User: The target is an N-acetyltransferase from the Chryseobacterium group, possibly just one domain of it: MNGRWTISEEGKNLGKMQYRWLNKSKFDIFSTEVEKEYEGKGYAKNLLNAAVKYARDNRKKISATCSFAKEVFENSAEYNDVYEKN

The starting binder is a nanobody: QVQLVESGGGLVQAGGSLTLSCVASGRIFIILGMGWFRQAPGKEREFVAAINLPDDRTNYADSVKGRFTISRDDAKNTVYLQMNSLKPEETAVYYCAASLNVGRLSRAETYDYWGQGTQVTVSS

What is the site like?

Advisor: It combines a strand edge and adjoining loop, around target R4 to E10, with a helical face bearing Y43, L47, A50 and Y54. Numbering is sequential along each chain, without an antibody scheme. All structures and effects here come from computation rather than experiment. Each step edits the incumbent, the best design so far.

User: Say we put G26H/I30N into the binder. Gain, loss, or no real change in binding?

Advisor: A predicted loss, so the start remains the incumbent. In CDR1, G26 makes a backbone hydrogen bond with target E10, and I30 rests against target I7, L47 and A50. The variant cannot be placed reliably. A polar asparagine plausibly suits that greasy patch poorly, but either edit could be responsible.

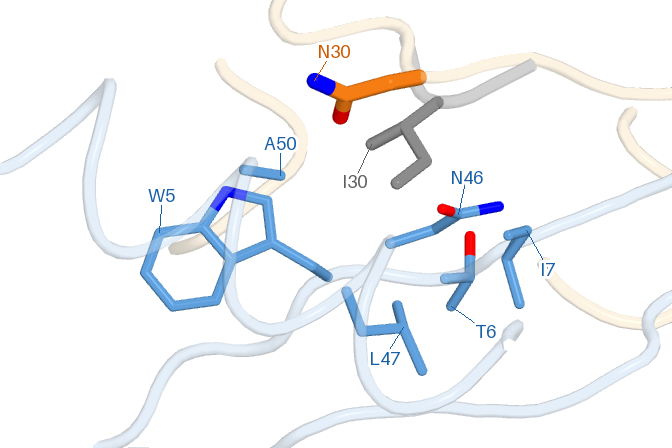
I30N is overlaid on the earlier pose near target I7, L47 and A50, with the old side chain gray, the new one orange and target residues blue. In every panel, a dashed line is a polar contact in that particular model; a bond that most other predictions lack is treated as absent in the text.

User: Does P54R leave binding intact?

Advisor: Yes, and it is predicted to improve it greatly, making this the incumbent. In CDR2, proline bonds backbone to backbone with target R4 and lies against W5 and Y19. Arginine keeps all that, hydrogen-bonds to target Y19 and reaches target Y54, which binder V102 no longer touches. A long chain with a polar tip seems well suited to these aromatics.

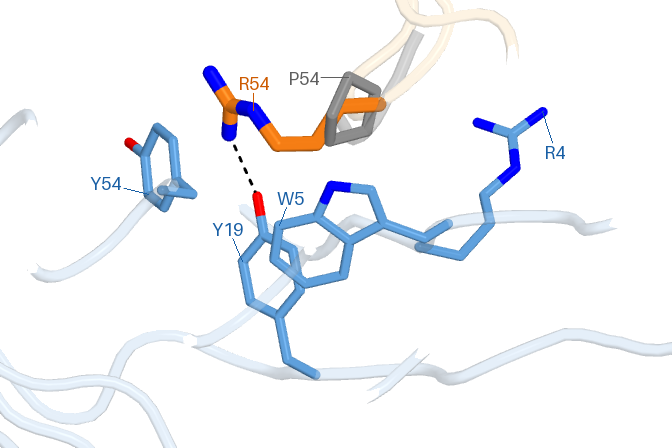
P54R is shown with target R4, W5, Y19 and Y54.

User: Rate N52S: helps, hurts, or neutral?

Advisor: It hurts in the prediction, so N52 stays. Neither residue at this CDR2 position has a lasting target contact, so contacts do not explain the loss. Asparagine may help shape the loop.

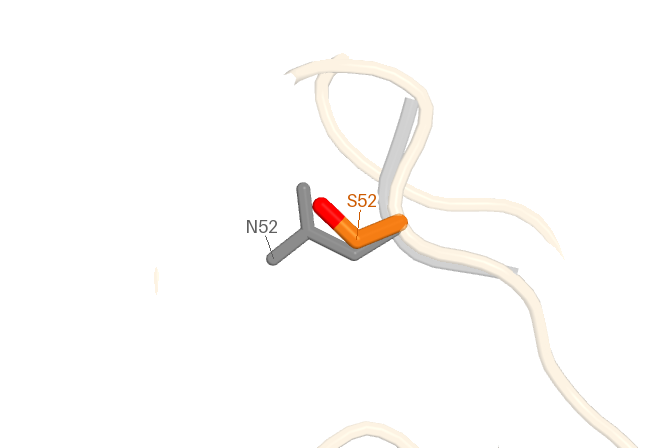
N52S is shown with no target residue close enough to draw.

User: Say we engineer in I30L. Gain, loss, or no real change?

Advisor: A large predicted loss, and I30 stays. The incumbent's isoleucine nestles against target I7 and L47, while the leucine variant has no dependable placement. Both are equally sized hydrophobes, which suggests that the position of the branch matters.

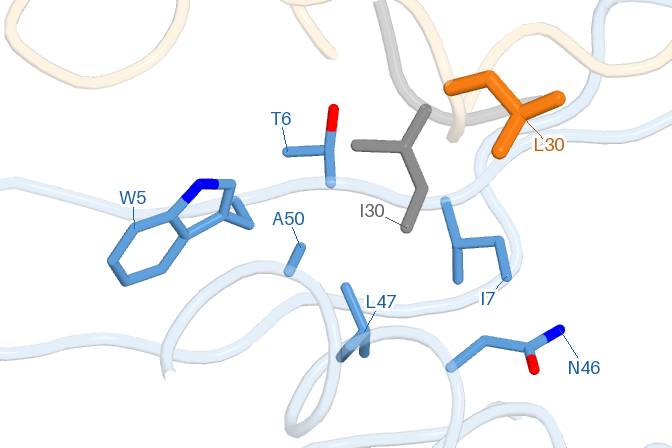
I30L is overlaid on the earlier pose near target I7, L47 and A50.

User: Does R107P leave binding intact?

Advisor: Yes, predicted binding is essentially untouched, and the incumbent is unchanged. Neither arginine nor proline at this CDR3 position engages the target consistently, which may be why so drastic a swap is tolerated.

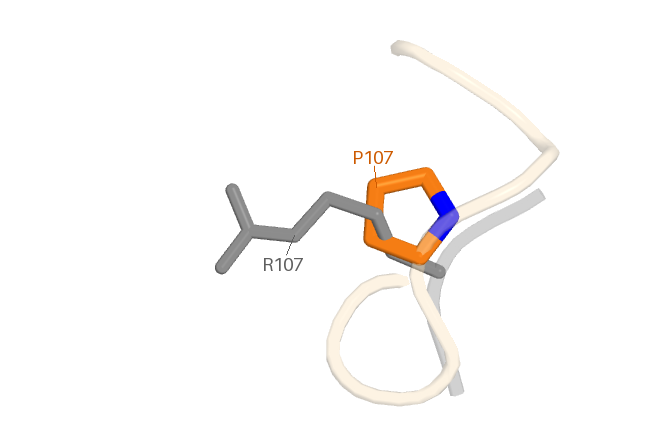
R107P is shown with no target residue in drawing range.

User: Rate R54N: helps, hurts, or neutral?

Advisor: It hurts predicted binding badly, so R54 stays. Asparagine retains the backbone bond with target R4, the packing against W5 and Y19 and the hydrogen bond to Y19, even adding a bond to R4's backbone. It loses target Y54, however, so arginine's reach probably matters, and perhaps its charge.

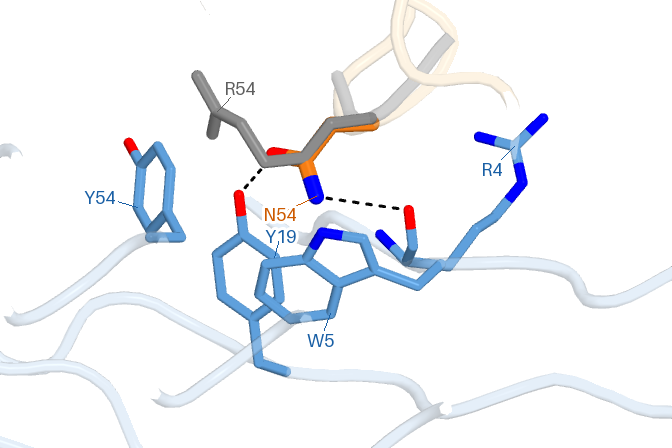
R54N is shown with target R4, W5, Y19 and Y54.

User: Suppose the binder gets F29L. Gain, loss, or no real change?

Advisor: A predicted gain, and L29 joins R54 in the incumbent. This CDR1 residue keeps its backbone hydrogen bond with target S8 but gives up phenylalanine's packing there. No new contact explains the gain, though a smaller hydrophobe may sit more comfortably beside the strand.

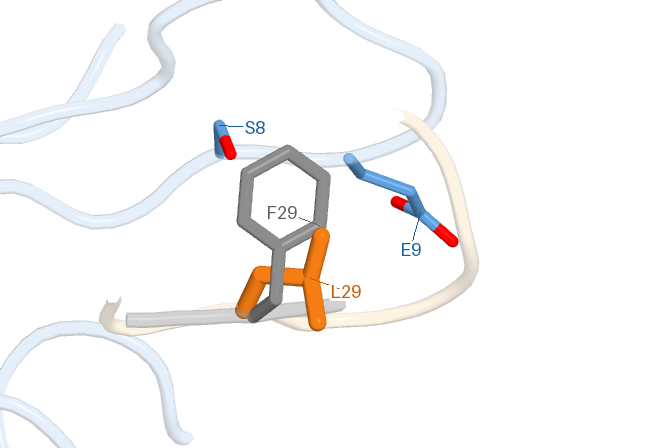
F29L is shown with target S8 and E9.

User: Does D55E/D56R leave binding intact?

Advisor: No, it is expected to impair binding severely, and both edits are dropped. In CDR2, D55 only brushes target M1, N2, R4 and Y19, while D56 forms a salt bridge with R4. No trustworthy complex emerges for the variant. Reversing the charge beside R4 is a likely cause, though the edits are not separated.

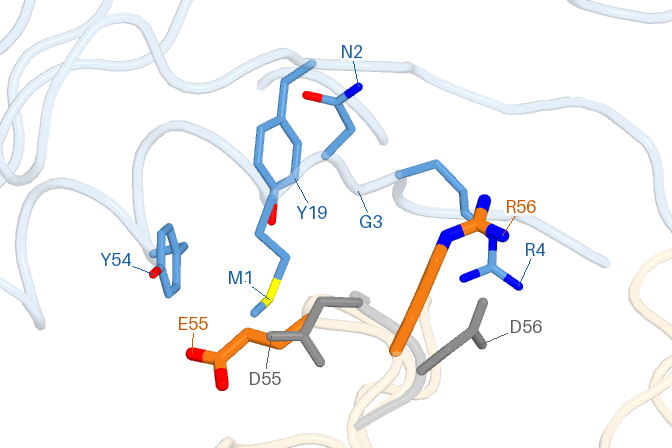
D55E/D56R is overlaid on the earlier pose near target N2, R4 and Y19.

User: Rate N101E: helps, hurts, or neutral?

Advisor: Neutral, as modelled, so N101 stays. Both residues at this CDR3 position merely graze target K53. Glutamate could pair with lysine, but no salt bridge appears.

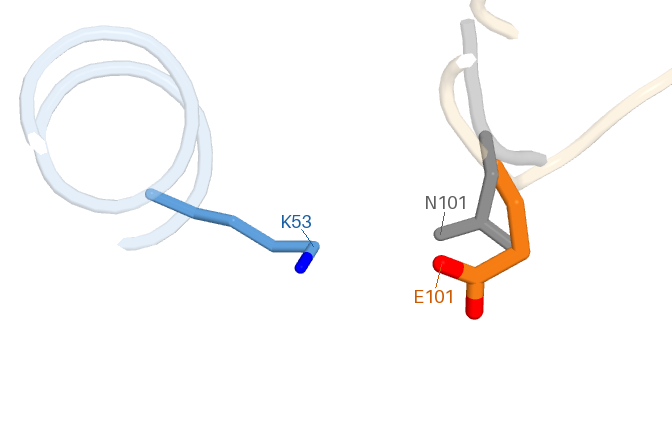
N101E is shown with target K53.

User: Say we introduce L32Y/N101Q. Gain, loss, or no real change?

Advisor: A large computed loss, and the incumbent stands. L32 in CDR1 lightly touches target W5, as N101 does target K53, and neither replacement holds a contact. Such faint contacts hardly explain the size of the loss. Tyrosine might disturb the loops, but neither edit can be singled out.

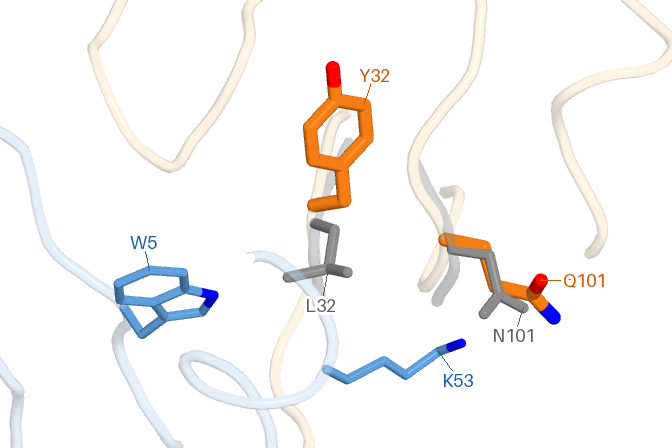
L32Y/N101Q is shown with target W5 and K53.

User: Does G26R leave binding intact?

Advisor: No, predicted binding falls sharply, so G26 stays. Glycine's backbone hydrogen bond with target E10 gives way to a glancing contact, despite arginine's complementary charge. Glycine may permit a backbone shape that larger residues resist, which would also fit the earlier variant containing G26H.

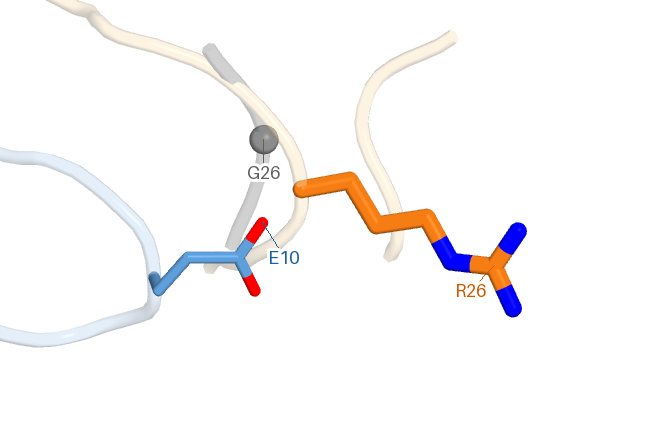
G26R is shown with target E10.

User: Rate L53E: helps, hurts, or neutral?

Advisor: It is predicted to hurt, and L53 stays. The backbone of this CDR2 leucine hydrogen-bonds to target R4, whereas glutamate only skims R4 and forms no salt bridge. The leucine side chain may help hold the backbone in position.

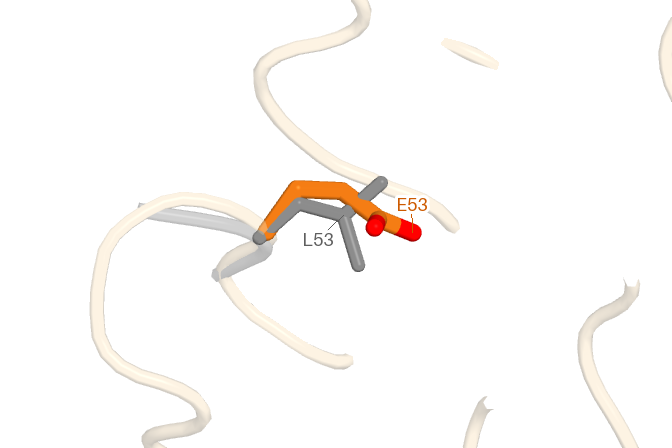
L53E is shown with no target residue near enough to draw.

User: Say we build in I30R. Gain, loss, or no real change?

Advisor: A large predicted loss, so I30 remains. In this incumbent, isoleucine sits among target W5, I7, N46, L47 and A50, between strand and helix. The arginine variant's placement is uncertain, and a long, charged side chain probably fits this mostly nonpolar pocket poorly.

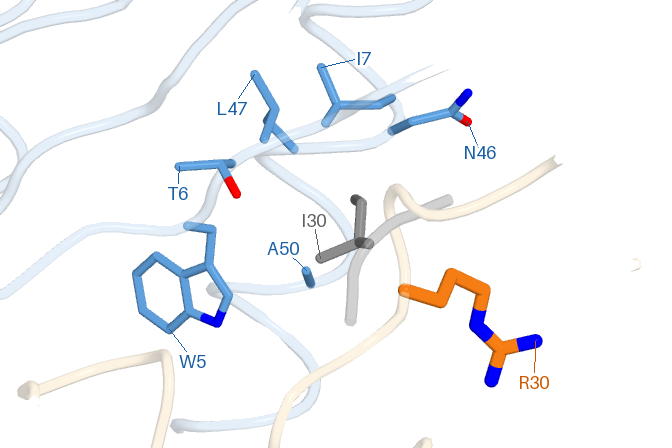
I30R is overlaid on the earlier pose near target W5, I7, N46, L47 and A50.

User: Does L29I leave binding intact?

Advisor: No, it impairs modelled binding, and L29 stays. The backbone bond with target S8 survives, so contacts do not account for the difference. Branching nearer the backbone may be awkward here.

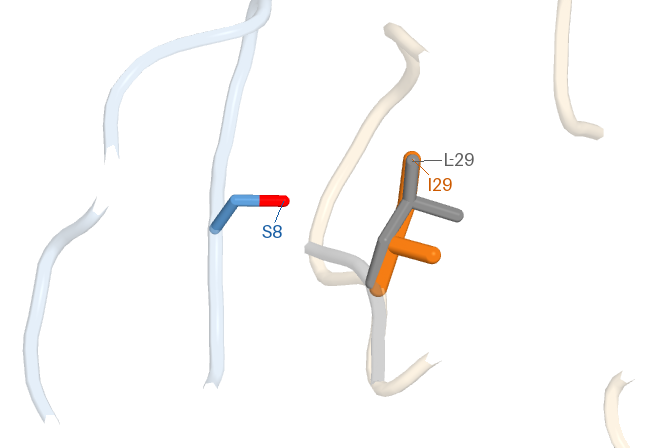
L29I is shown with target S8.

User: Rate I28T/R107P: helps, hurts, or neutral?

Advisor: It helps in the prediction, and both edits enter the incumbent. In CDR1, I28 lies against target I7 and Y43. Threonine keeps Y43, loses I7, and hydrogen-bonds to target E9 through both backbone and side chain. Binder N77 also stops resting against target G11. Position 107 still has no stable contact, and R107P alone is neutral in an earlier design, so the gain probably comes from threonine, whose hydroxyl suits a polar neighbour.

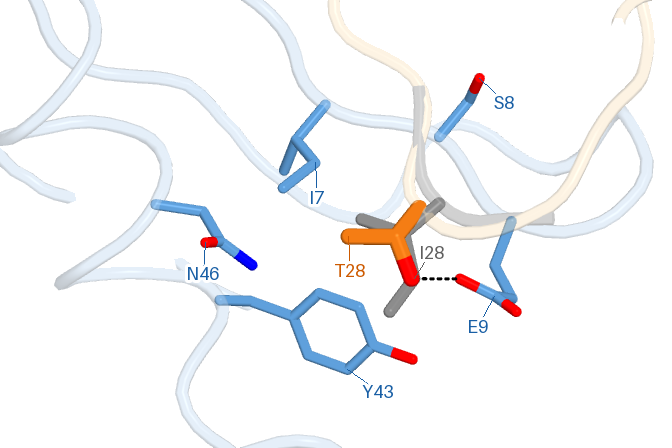
I28T is shown with target I7, E9 and Y43.

User: Suppose we make R54F. Gain, loss, or no real change?

Advisor: A large predicted loss, so R54 remains. Arginine spans target W5, Y19 and Y54 and hydrogen-bonds to Y19, while the variant finds no convincing binding position. A rigid ring without a polar tip apparently cannot stand in for it, even among aromatics.

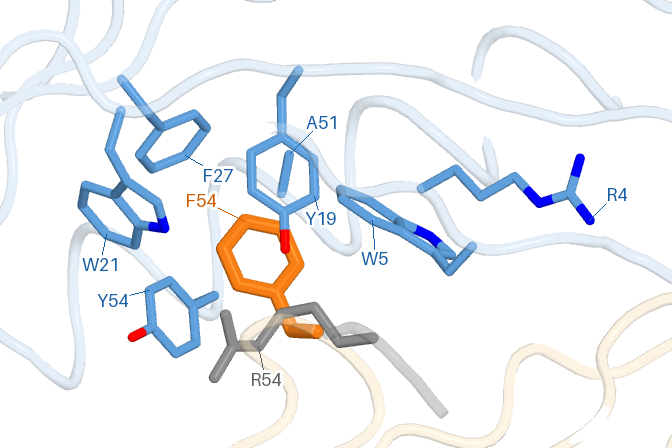
R54F is shown with target W5, Y19, W21 and Y54.

User: Does L29R/D55Y leave binding intact?

Advisor: No, it is computed to impair binding heavily, and neither edit is kept. Beforehand, L29 pairs with the backbone of target S8, and D55 sits at the fringe of target N2, G3, R4 and Y19. Afterwards the complex is too uncertain to read. Charge at 29, bulk at 55, or both could be responsible.

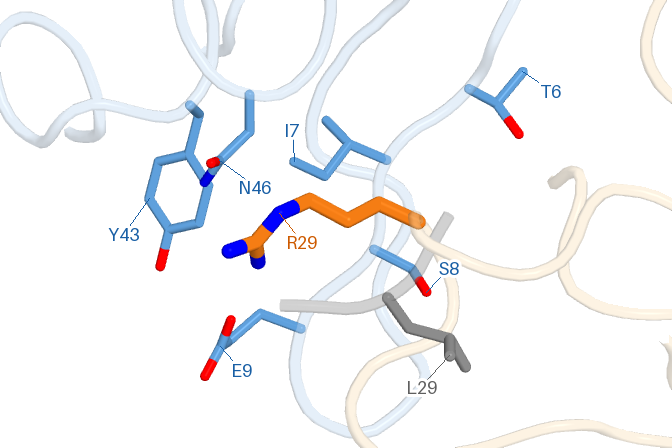
L29R is overlaid on the earlier pose near target I7, S8 and E9.

User: Rate L29G: helps, hurts, or neutral?

Advisor: It hurts predicted binding greatly, so L29 remains. Glycine could in principle make leucine's backbone bond with target S8, yet the variant has no reliable placement. Removing the side chain may leave CDR1 too flexible or poorly supported.

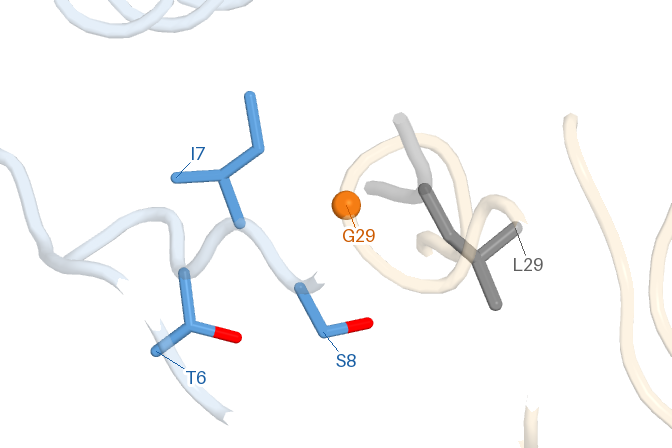
L29G is overlaid on the earlier pose near target T6, I7 and S8.

User: Say we engineer in L53W/R54S. Gain, loss, or no real change?

Advisor: A large predicted loss, and the incumbent holds. Both original residues bond to target R4 through their backbones, and R54 covers target W5, Y19 and Y54. The variant's arrangement is unresolved. Serine probably lacks the reach, as asparagine seems to, but bulky tryptophan may contribute too.

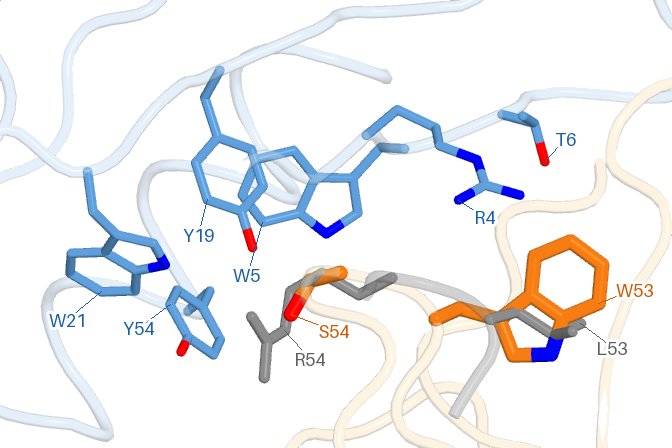
L53W/R54S is shown with target R4, W5, Y19 and Y54.

User: Which design is best overall?

Advisor: The one carrying I28T/F29L/P54R/R107P, which has a confidently modelled interface and is predicted to bind far better than the start: QVQLVESGGGLVQAGGSLTLSCVASGRTLIILGMGWFRQAPGKEREFVAAINLRDDRTNYADSVKGRFTISRDDAKNTVYLQMNSLKPEETAVYYCAASLNVGRLSPAETYDYWGQGTQVTVSS

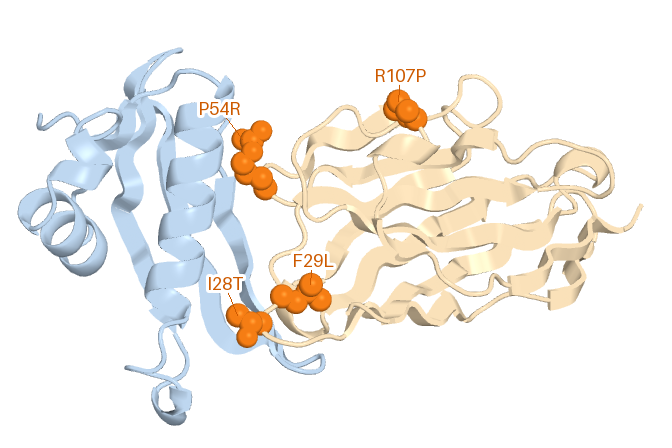
The whole final complex shows the target in pale blue, the binder in pale orange and the side chains that differ from the start as orange spheres.

User: What does this target want from a binder?

Advisor: The predictions favor backbone pairing along its strand edge and loop, with binder G26 meeting target E10, L29 meeting S8, and R54 meeting R4. In CDR1, they prefer glycine at 26, probably a small hydroxyl at 28 beside target E9, leucine at 29, and isoleucine at 30 in the pocket of target I7, L47 and A50.

In CDR2, they favor keeping N52 and L53, a long, polar-tipped arginine at 54 across target W5, Y19 and Y54, and probably an acid at 56 facing target R4. The modelled framework also takes part, with D74 salt-bridging target R4, and R72 and N77 hydrogen-bonding to target T6 and S8 respectively, though no step tests these. The single CDR3 edits change little.

The predictions argue against replacing G26, altering the shape or polarity of I30, stripping the side chain from 29, or putting a short or aromatic residue at 54. Simply placing an opposite charge near a charged target residue brings no predicted gain at binder positions 26, 53 or 101.